The target is a putative phosphatase from Frankia.

Target sequence: MTSAVAESGGARTPAAVLFDMDGLLVDTERLWTRAQEDLAAHLGGVFTPEIKAALMGRGPDTALHLMLSLLGVDGSRFDEAARFVMGRIVELFAAPGAIVARPGAVDLLDALAAQGVPLALVSSSARVLMDHVLGAVGAARFQVSVAGDEVVHGKPDPEPYLRASRLLAAPPARCVVLEDSASGATAGLAAGCVTVLVPSTPRPPDVPADAVVPSLADVTPAWLAALVDRRTPREG

Starting nanobody, numbered sequentially along the chain: QVQLQESGGGLVQAGGSLRLSCVASGRTIADEIWVWFRQAPGKERKFVAAIFGALTVYAESVKGRFTISRDNAKNTVHLQMNSLKPEDTAVYYCHSEDVDKGIDYWGKGTQVTVSS

The two are predicted to dock like this:
């Protein structure tokens, strides 16, 4: 239906849909939790749900220092801990069958592709982790991918989503960002994108997203198109 | 909106002391983590110290010499830096996170220069 040629202002489809990776497209929280559990055991402690909750959403250096402190581990072991957890998460992402798409994710990707909607994958995770996800989900589904180590300012800065928008030649105001996290949703809003929250954790984001839905299974291309039209109507 | 402003930097001789302050304005963020980072010329920004409730955390390079504290009534965090070394020369940044809103607050930084 929609075509890149002779498009009349994108009234019927989004110009692009920009997918967050972890906790949105794929269920990788279990892999990160396992890596953190293995790190805690390596350090002689236990990774509890209380520690996990305290670390959620924090920057990586702060989170690791906090984790060490909460485990009673001396901060001199920071570099050791950082190497351990990174090595472990790469191993876990690489394991066959480890990357599992979240409910509705593949169906939504296919539905958007059938309508010719350009797709990007945008993550705070390093390229090495993203490439494993692309291999599992199908790299050909995404015209653009932006990894965390490829930007100067990561989420919640808008740079990752602005870069994806630019690479797709899709104006941010006509793009939809699908996110599960507070920092990612903030990045999408700051980029000027229509931003939809699909929470994946018990601690819901306190971010004024354009919509909140419980699952990607509740998202359709028509519904996304309607959101974009409400936000940036053709007549103003 | 929250803004962080550092003060207290300057030039000091090795073995000396400085006290940095970071004042948050716009709203109270007393229950959040407060972090000091530093960045030497040409180097990555590195963790120095954090305070989270009663918990204080220090990078090994500053442990025993630096003390982080906070004054919730003034929405201010302090970094007392004693026994300063030339290696401590850096721009010091105050940082806090509002994880529920996904917002990172950074100050503009204050220069500390320790001369031998």
């Amino acid at each position: 239906m929609t075509s890149a040629v002779a498009e009349s202002g994108g009234a019927r489809t989004p110009a692009a849909v920009l997918f967050d990776m972890d906790g949105l497209l794929v269920d990788t929280e279990r892999l990160w939790t396992r890596a953190q559990e293995d790190l805690a055991a390596h350090l002689g402690g236990v990774f509890t749900p209380e520690i996990k909750a305290a670390l959620m959403g924090r920057g990586p250096d702060t989170a690791l220092h906090l984790m060490l402190s909460l485990l009673g581990v001396d901060g001199s072991r920071f570099d050791e801990a950082a190497r351990f957890v990174m090595g472990r998460i790469v191993e876990l992402f690489a394991a066959p069958g480890a990357i599992v798409a979240r409910p509705g994710a593949v169906d939504l990707l296919d539905a958007l592709a059938a309508q010719g909607v350009p797709l990007a994958l945008v993550s705070s995770s390093a390229r090495v982790l993203m490439d494993h996800v692309l291999g599992a989900v199908g790299a050909a589904r995404f015209q653009v991918s932006v990894a965390g180590d490829e930007v100067v300012h990561g989420k919640p800065d808008p740079e990752p989503y602005l870069r994806a928008s630019r690479l797709l030649a899709a104006p941010p105001a006509r793009c939809v960002v699908l996110e599960d996290s507070a920092s990612g949703a903030t990045a999408g809003l700051a980029a000027g994108c229509v931003t939809v929250l699909v929470p994946s954790t018990p601690r819901p984001p306190d971010v004024p997203a354009d919509a909140v839905v419980p699952s990607l299974a509740d998202v359709t291309p028509a519904w996304l198109a309607a959101l974009v039209d409400r936000r940036t109507p053709r007549e103003g | 909106q929250v803004q962080l402003q550092e003060s207290g930097g300057g030039l000091v001789q090795a073995g000396g002391s400085l006290r940095l302050s970071c004042v948050a304005s716009g709203r109270t963020i007393a229950d959040e983590i407060w972090v000091w980072f530093r960045q030497a010329p040409g180097k990555e920004r590195k963790f120095v110290a954090a305070i989270f409730g009663a918990l204080t955390v220090y990078a090994e390079s500053v442990k025993g010499r630096f003390t982080i504290s906070r004054d919730n009534a003034k929405n201010t965090v302090h970094l007392q830096m004693n026994s300063l070394k030339p290696e401590d020369t850096a721009v010091y940044y105050c940082h806090s996170e509002d994880v529920d809103k996904g917002i990172d607050y950074w100050g503009k930084g204050t220069q500390v220069t320790v001369s031998s």

All structures and outcomes here are computed predictions, not measurements.

Is the Phe52Gln candidate predicted to be a stronger binder than the starting design, whose CDR2 phenylalanine only grazes the target's Arg58? No, it is about equivalent. Glutamine grazes the same arginine, while the binder's Glu97 loses a hydrogen bond to the backbone of target Gly59. The aromatic ring seems to contribute little at this stage. The starting design remains the parent, the best so far and the basis for the next mutation.

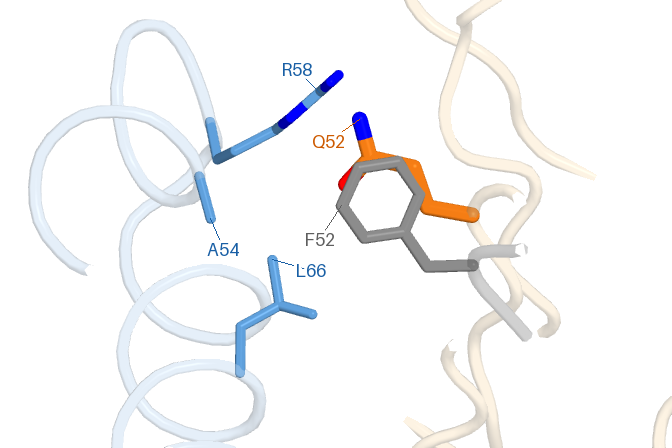
Phe52Gln, with the old side chain in gray, the new one in orange and target residues Ala54, Arg58 and Leu66 in blue. The close-ups each come from a single predicted structure, whose polar contacts are dashed; the text follows the consensus of the predictions, so the two can differ.

In CDR3, Gly102 sits lightly against the target's Pro156, Ala182, Ser183 and Thr186. Does Gly102Leu improve recognition of the target? No, predicted recognition worsens. The candidate cannot be placed reliably, perhaps because leucine needs room that glycine does not.

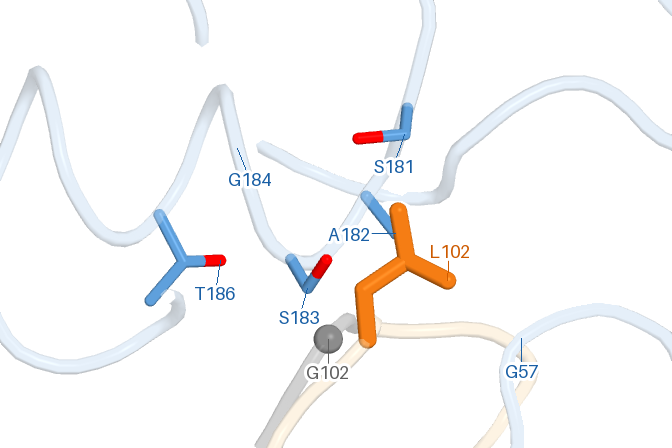
Gly102Leu laid onto the parent's pose, near target Ala182, Ser183 and Thr186.

With Gly102Asp, which puts a shorter, charged side chain in the same spot, does the nanobody hold on as well as before? No, it is expected to hold on far less well. Again no dependable pose emerges, suggesting that the trouble goes beyond leucine's greasiness.

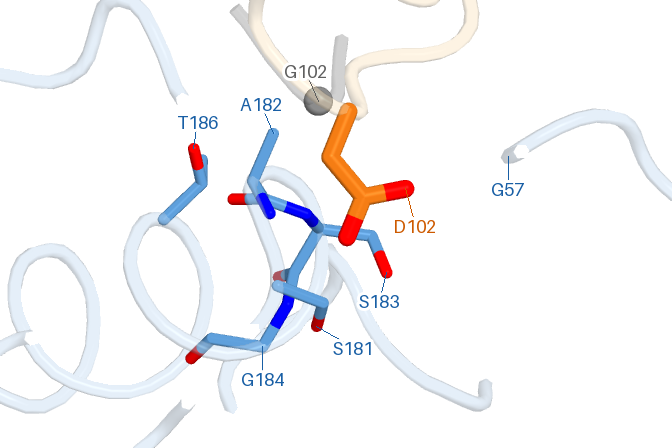
Gly102Asp laid onto the parent's pose, near target Ala182, Ser183 and Thr186.

Next door, the binder's Lys101 lies against target Asp206, forms a salt bridge with it and makes a backbone hydrogen bond to target Thr186. Does Lys101Val make a stronger binder? No, the prediction is far weaker, with an uncertain pose. Valine has neither lysine's reach nor its charge, which probably suit the acidic partner.

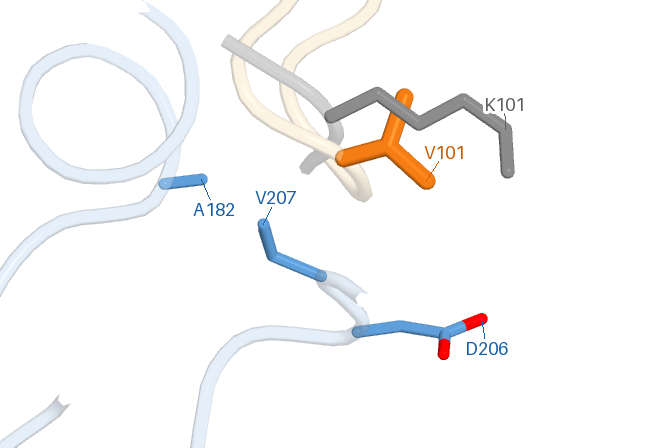
Lys101Val with target Ala182, Asp206 and Val207.

Does Thr56Leu, at a CDR2 position that just brushes the target's Ser69, improve recognition? Yes, modelled recognition improves, and this candidate becomes the parent. Leucine makes the same faint contact, so the contacts do not explain the gain.

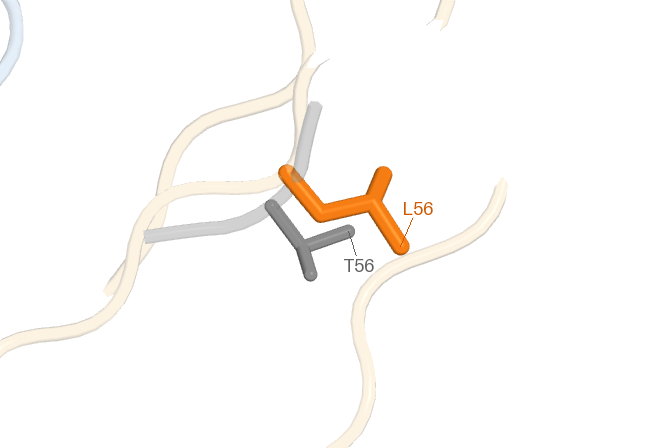
Thr56Leu, with no target residue close enough to draw.

Ile33 in CDR1 rests against the target's Arg58 and Leu66. Does the Ile33Leu candidate hold on as well as the parent? Yes, and it is predicted to do even better, so Leu33 is carried forward with Leu56. Leucine touches the same two residues. Its different branching may fit more comfortably against the target leucine and the arginine's hydrocarbon stem.

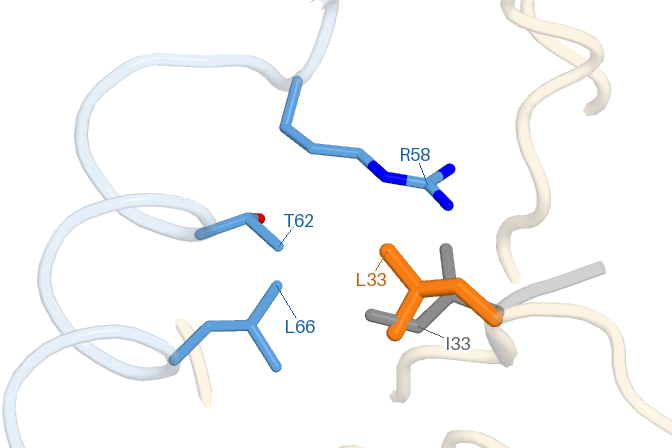
Ile33Leu with target Arg58, Thr62 and Leu66.

Asp104Arg reverses the charge of a CDR3 residue that leans on the target's Pro156. Is the result a stronger binder? No, computed binding is far weaker, and the placement is unreliable. A long, positive side chain may be unwelcome near the target's Lys155 and Arg58.

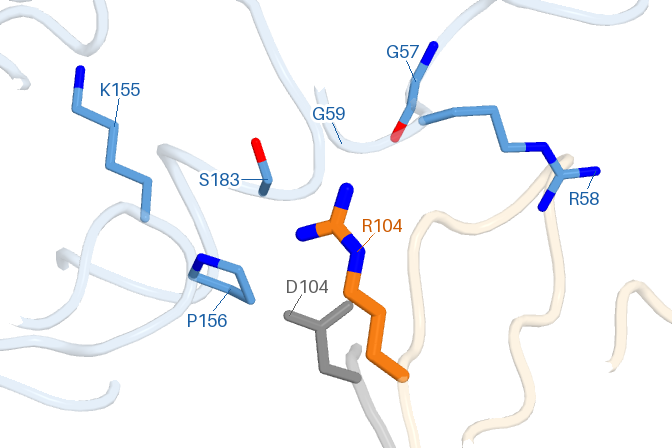
Asp104Arg laid onto the parent's pose, near target Arg58, Lys155 and Pro156.

In the current parent, Lys101 still contacts target Asp206 and Thr186, though without the salt bridge. Does Lys101Thr improve recognition? No, predicted recognition worsens sharply. The backbone hydrogen bond to Thr186 survives but the packing against Asp206 goes, which points to the lysine side chain as the important part.

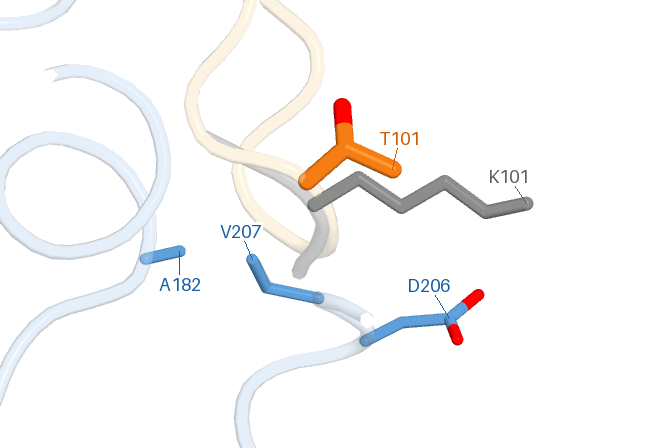
Lys101Thr with target Ala182, Asp206 and Val207.

Val57 in CDR2 nestles against His65 and Ser69 on a target helix. Does the Val57Phe candidate keep the parent's grip? No, its modelled grip is much poorer. It finds no convincing pose, plausibly because the ring is too large for the space valine fills.

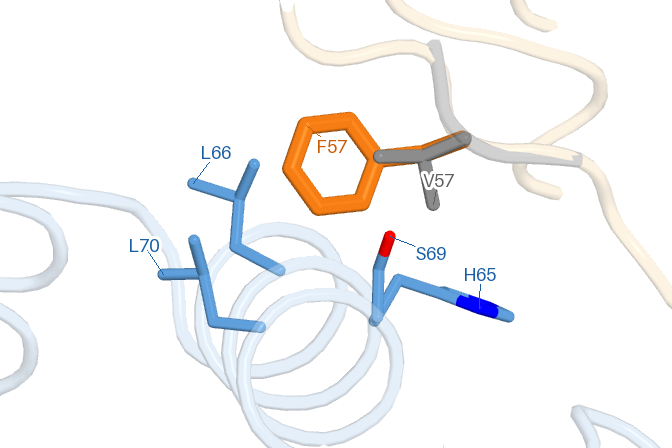
Val57Phe laid onto the parent's pose, near target His65, Leu66, Ser69 and Leu70.

Nearby in CDR2, Ala59 makes only glancing contact with target His65. Is the Ala59Tyr candidate a stronger binder? No, it is predicted to be far weaker. With no trustworthy pose the cause is uncertain, but tyrosine may crowd the helix.

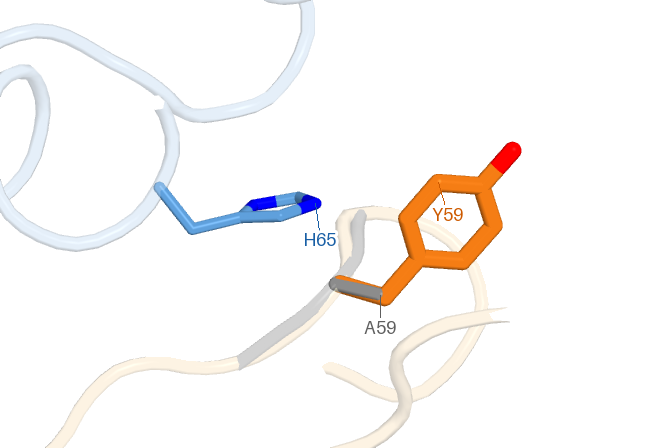
Ala59Tyr laid onto the parent's pose, beside target His65.

Back in CDR3, this parent's Gly102 makes a backbone hydrogen bond to target Thr186. Does Gly102Glu confer better recognition? No, computed recognition is far worse. Glutamate meets target Ser181 and Ala182 and hydrogen bonds to the latter's backbone, but its neighbors pay for it. Binder Val99 loses contact with target Gly57, while Asp100 and Lys101 lose their backbone hydrogen bonds to target Asp206 and Thr186, respectively. The added side chain appears to displace the loop.

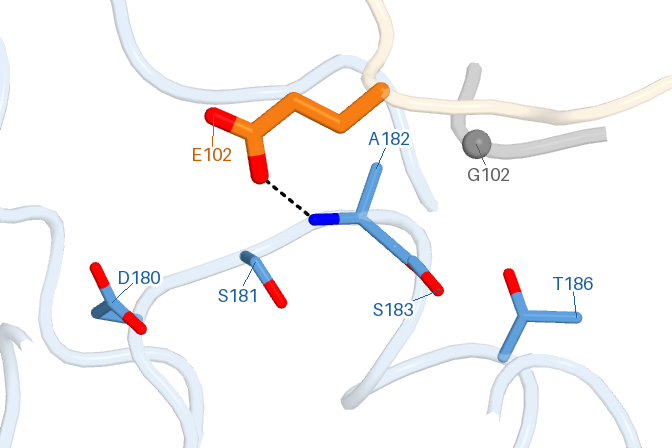
Gly102Glu with target Ser181, Ala182 and Thr186.

Lys101Ser puts a small polar residue where the binder's lysine meets target Asp206 and Thr186. Does this candidate hold on as well as before? No, it is expected to hold on far less well. Serine loses both contacts and merely skims target Pro205. Like valine and threonine, it is probably too short to stand in for lysine.

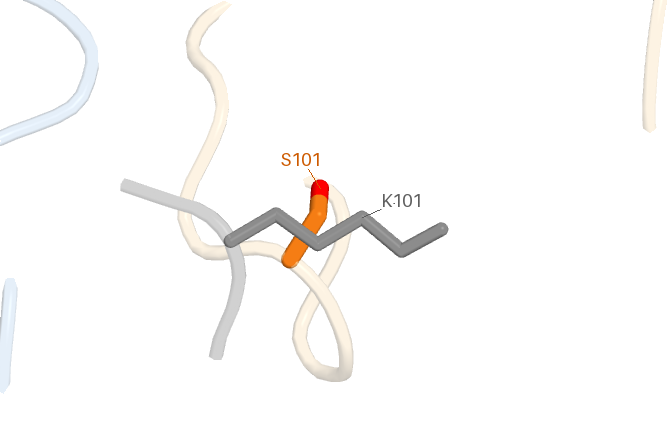
Lys101Ser with the parent laid onto the new pose and no target residue close enough to draw.

Does Val57Ser, which swaps the CDR2 valine lying against target His65 and Ser69 for a smaller, polar residue, give a stronger binder? No, predicted binding is far weaker. Serine gains a hydrogen bond to Ser69 but gives up the packing. Together with the phenylalanine result, this suggests a need for a compact hydrophobic side chain.

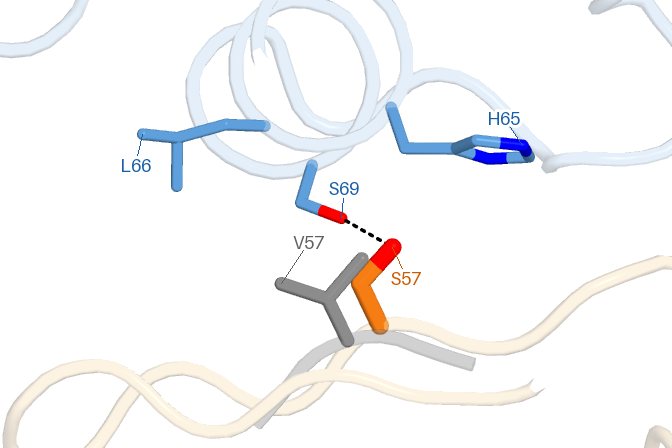
Val57Ser with target His65, Leu66 and Ser69.

Glu97 in CDR3 lies along the target's Arg58 and forms a salt bridge with it. Does Glu97Asp improve recognition? Yes, predicted recognition improves, and the mutation joins Leu33 and Leu56 in the parent. Aspartate keeps the salt bridge without the packing, and binder Lys101 regains its salt bridge to target Asp206. Carrying the same charge on a shorter side chain may let the whole loop sit better.

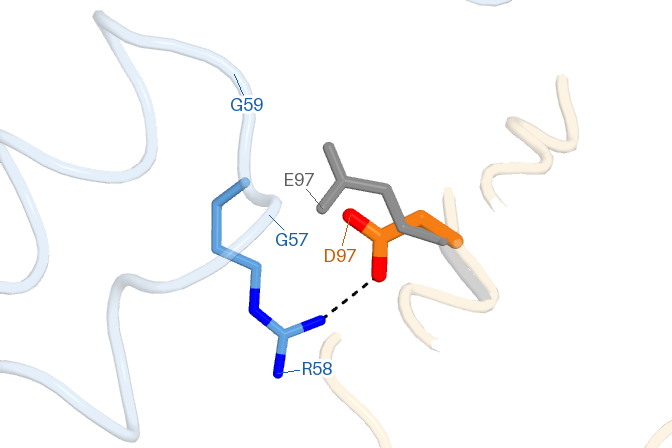
Glu97Asp with target Gly57, Arg58 and Gly59.

The binder's Tyr58, in CDR2, has only marginal contact with target His65. Does the Tyr58Asp candidate hold on as well as the new parent? No, its modelled hold is far weaker. Aspartate makes no consistent contact with the target. Losing so light a touch hardly explains the drop, though tyrosine might help support the nanobody's own structure.

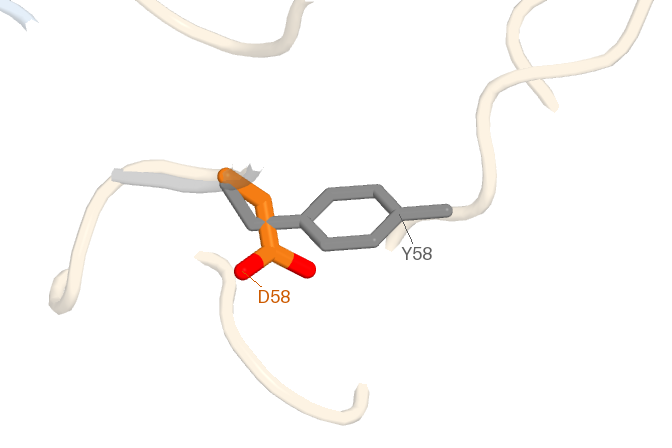
Tyr58Asp with the parent laid onto the new pose and no target residue close enough to draw.

With Asp97 in place, the binder's Gly102 lightly touches target Pro156, Ala182, Ser183 and Thr186. Does Gly102Glu make a stronger binder in this setting? No, it is predicted to be weaker. Glutamate again presses against Ala182 and hydrogen bonds to its backbone. The binder's Asp100 and Lys101 again lose their backbone hydrogen bonds, and Asp100 also loses its salt bridge to target Arg203. The new contact seems a poor trade for these.

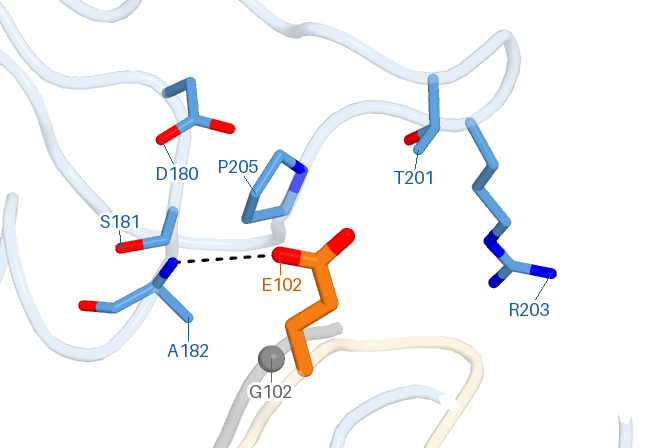
Gly102Glu with the parent laid onto the new pose, near target Ser181, Ala182 and Arg203.

Does Gly102Met, which brings a flexible, uncharged side chain to that same lightly touching position, improve recognition? No, computed recognition falls steeply. Methionine settles against target Pro205, but the same two CDR3 backbone hydrogen bonds vanish, and framework Glu60 loses contact with target Gly75. Since charged and hydrophobic replacements all do worse, glycine's small size or backbone freedom is probably what matters.

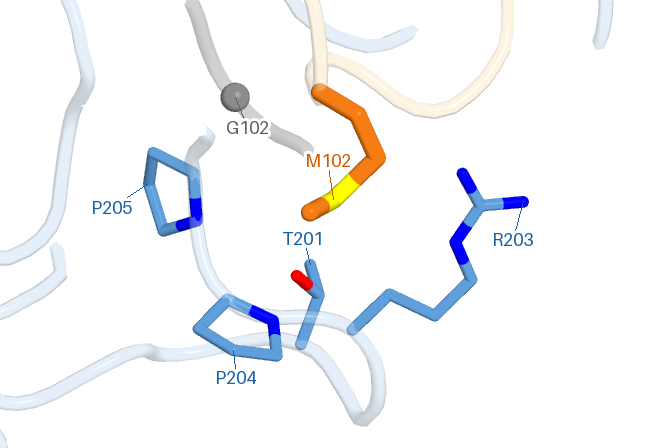
Gly102Met with the parent laid onto the new pose, near target Arg203, Pro204 and Pro205.

The best design of the series carries Ile33Leu, Thr56Leu and Glu97Asp. It ranks far above the start, and its interface is predicted with confidence.

Final sequence: QVQLQESGGGLVQAGGSLRLSCVASGRTIADELWVWFRQAPGKERKFVAAIFGALLVYAESVKGRFTISRDNAKNTVHLQMNSLKPEDTAVYYCHSDDVDKGIDYWGKGTQVTVSS

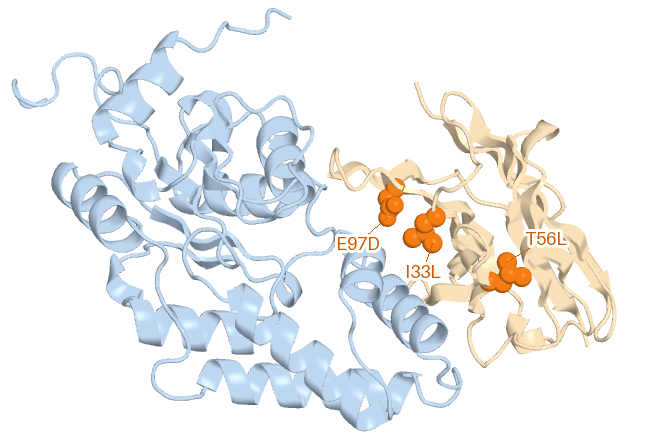
The final complex, with the target in pale blue, the binder in pale orange and the side chains that differ from the start as orange spheres.

For this target, the predictions favor a CDR3 that complements the charges on the target's loops. Binder Asp97 pairs with target Arg58, Asp100 with target Arg203, and Lys101 with target Asp206. The shorter acid is preferred at 97, and the long, positive lysine at 101. Binder Val99 adds packing against target Gly57 and Arg58, and Asp104 against target Pro156. Glycine at 102 appears to let its neighbors keep their backbone hydrogen bonds.

Along the target helix that runs through Thr62 to Leu70, the predictions favor hydrophobic side chains that fit closely. Binder Leu33 spans target Leu66 and the nearby Arg58, and compact Val57 meets target His65 and Ser69. The binder's Phe47, Phe52 and Leu55 extend this patch, although glutamine does about as well at 52 in the starting design. At the edge, framework Lys63 pairs with target Asp74. Leucine is also preferred at binder position 56, for no evident reason.

The predictions argue against adding a side chain at binder position 102, shortening Lys101, or putting arginine at 104. They also disfavor a large ring at 57 or 59, serine at 57 and aspartate at 58. A position that scarcely touches this target is not necessarily free to change, and one new hydrogen bond may not repay the contacts it displaces.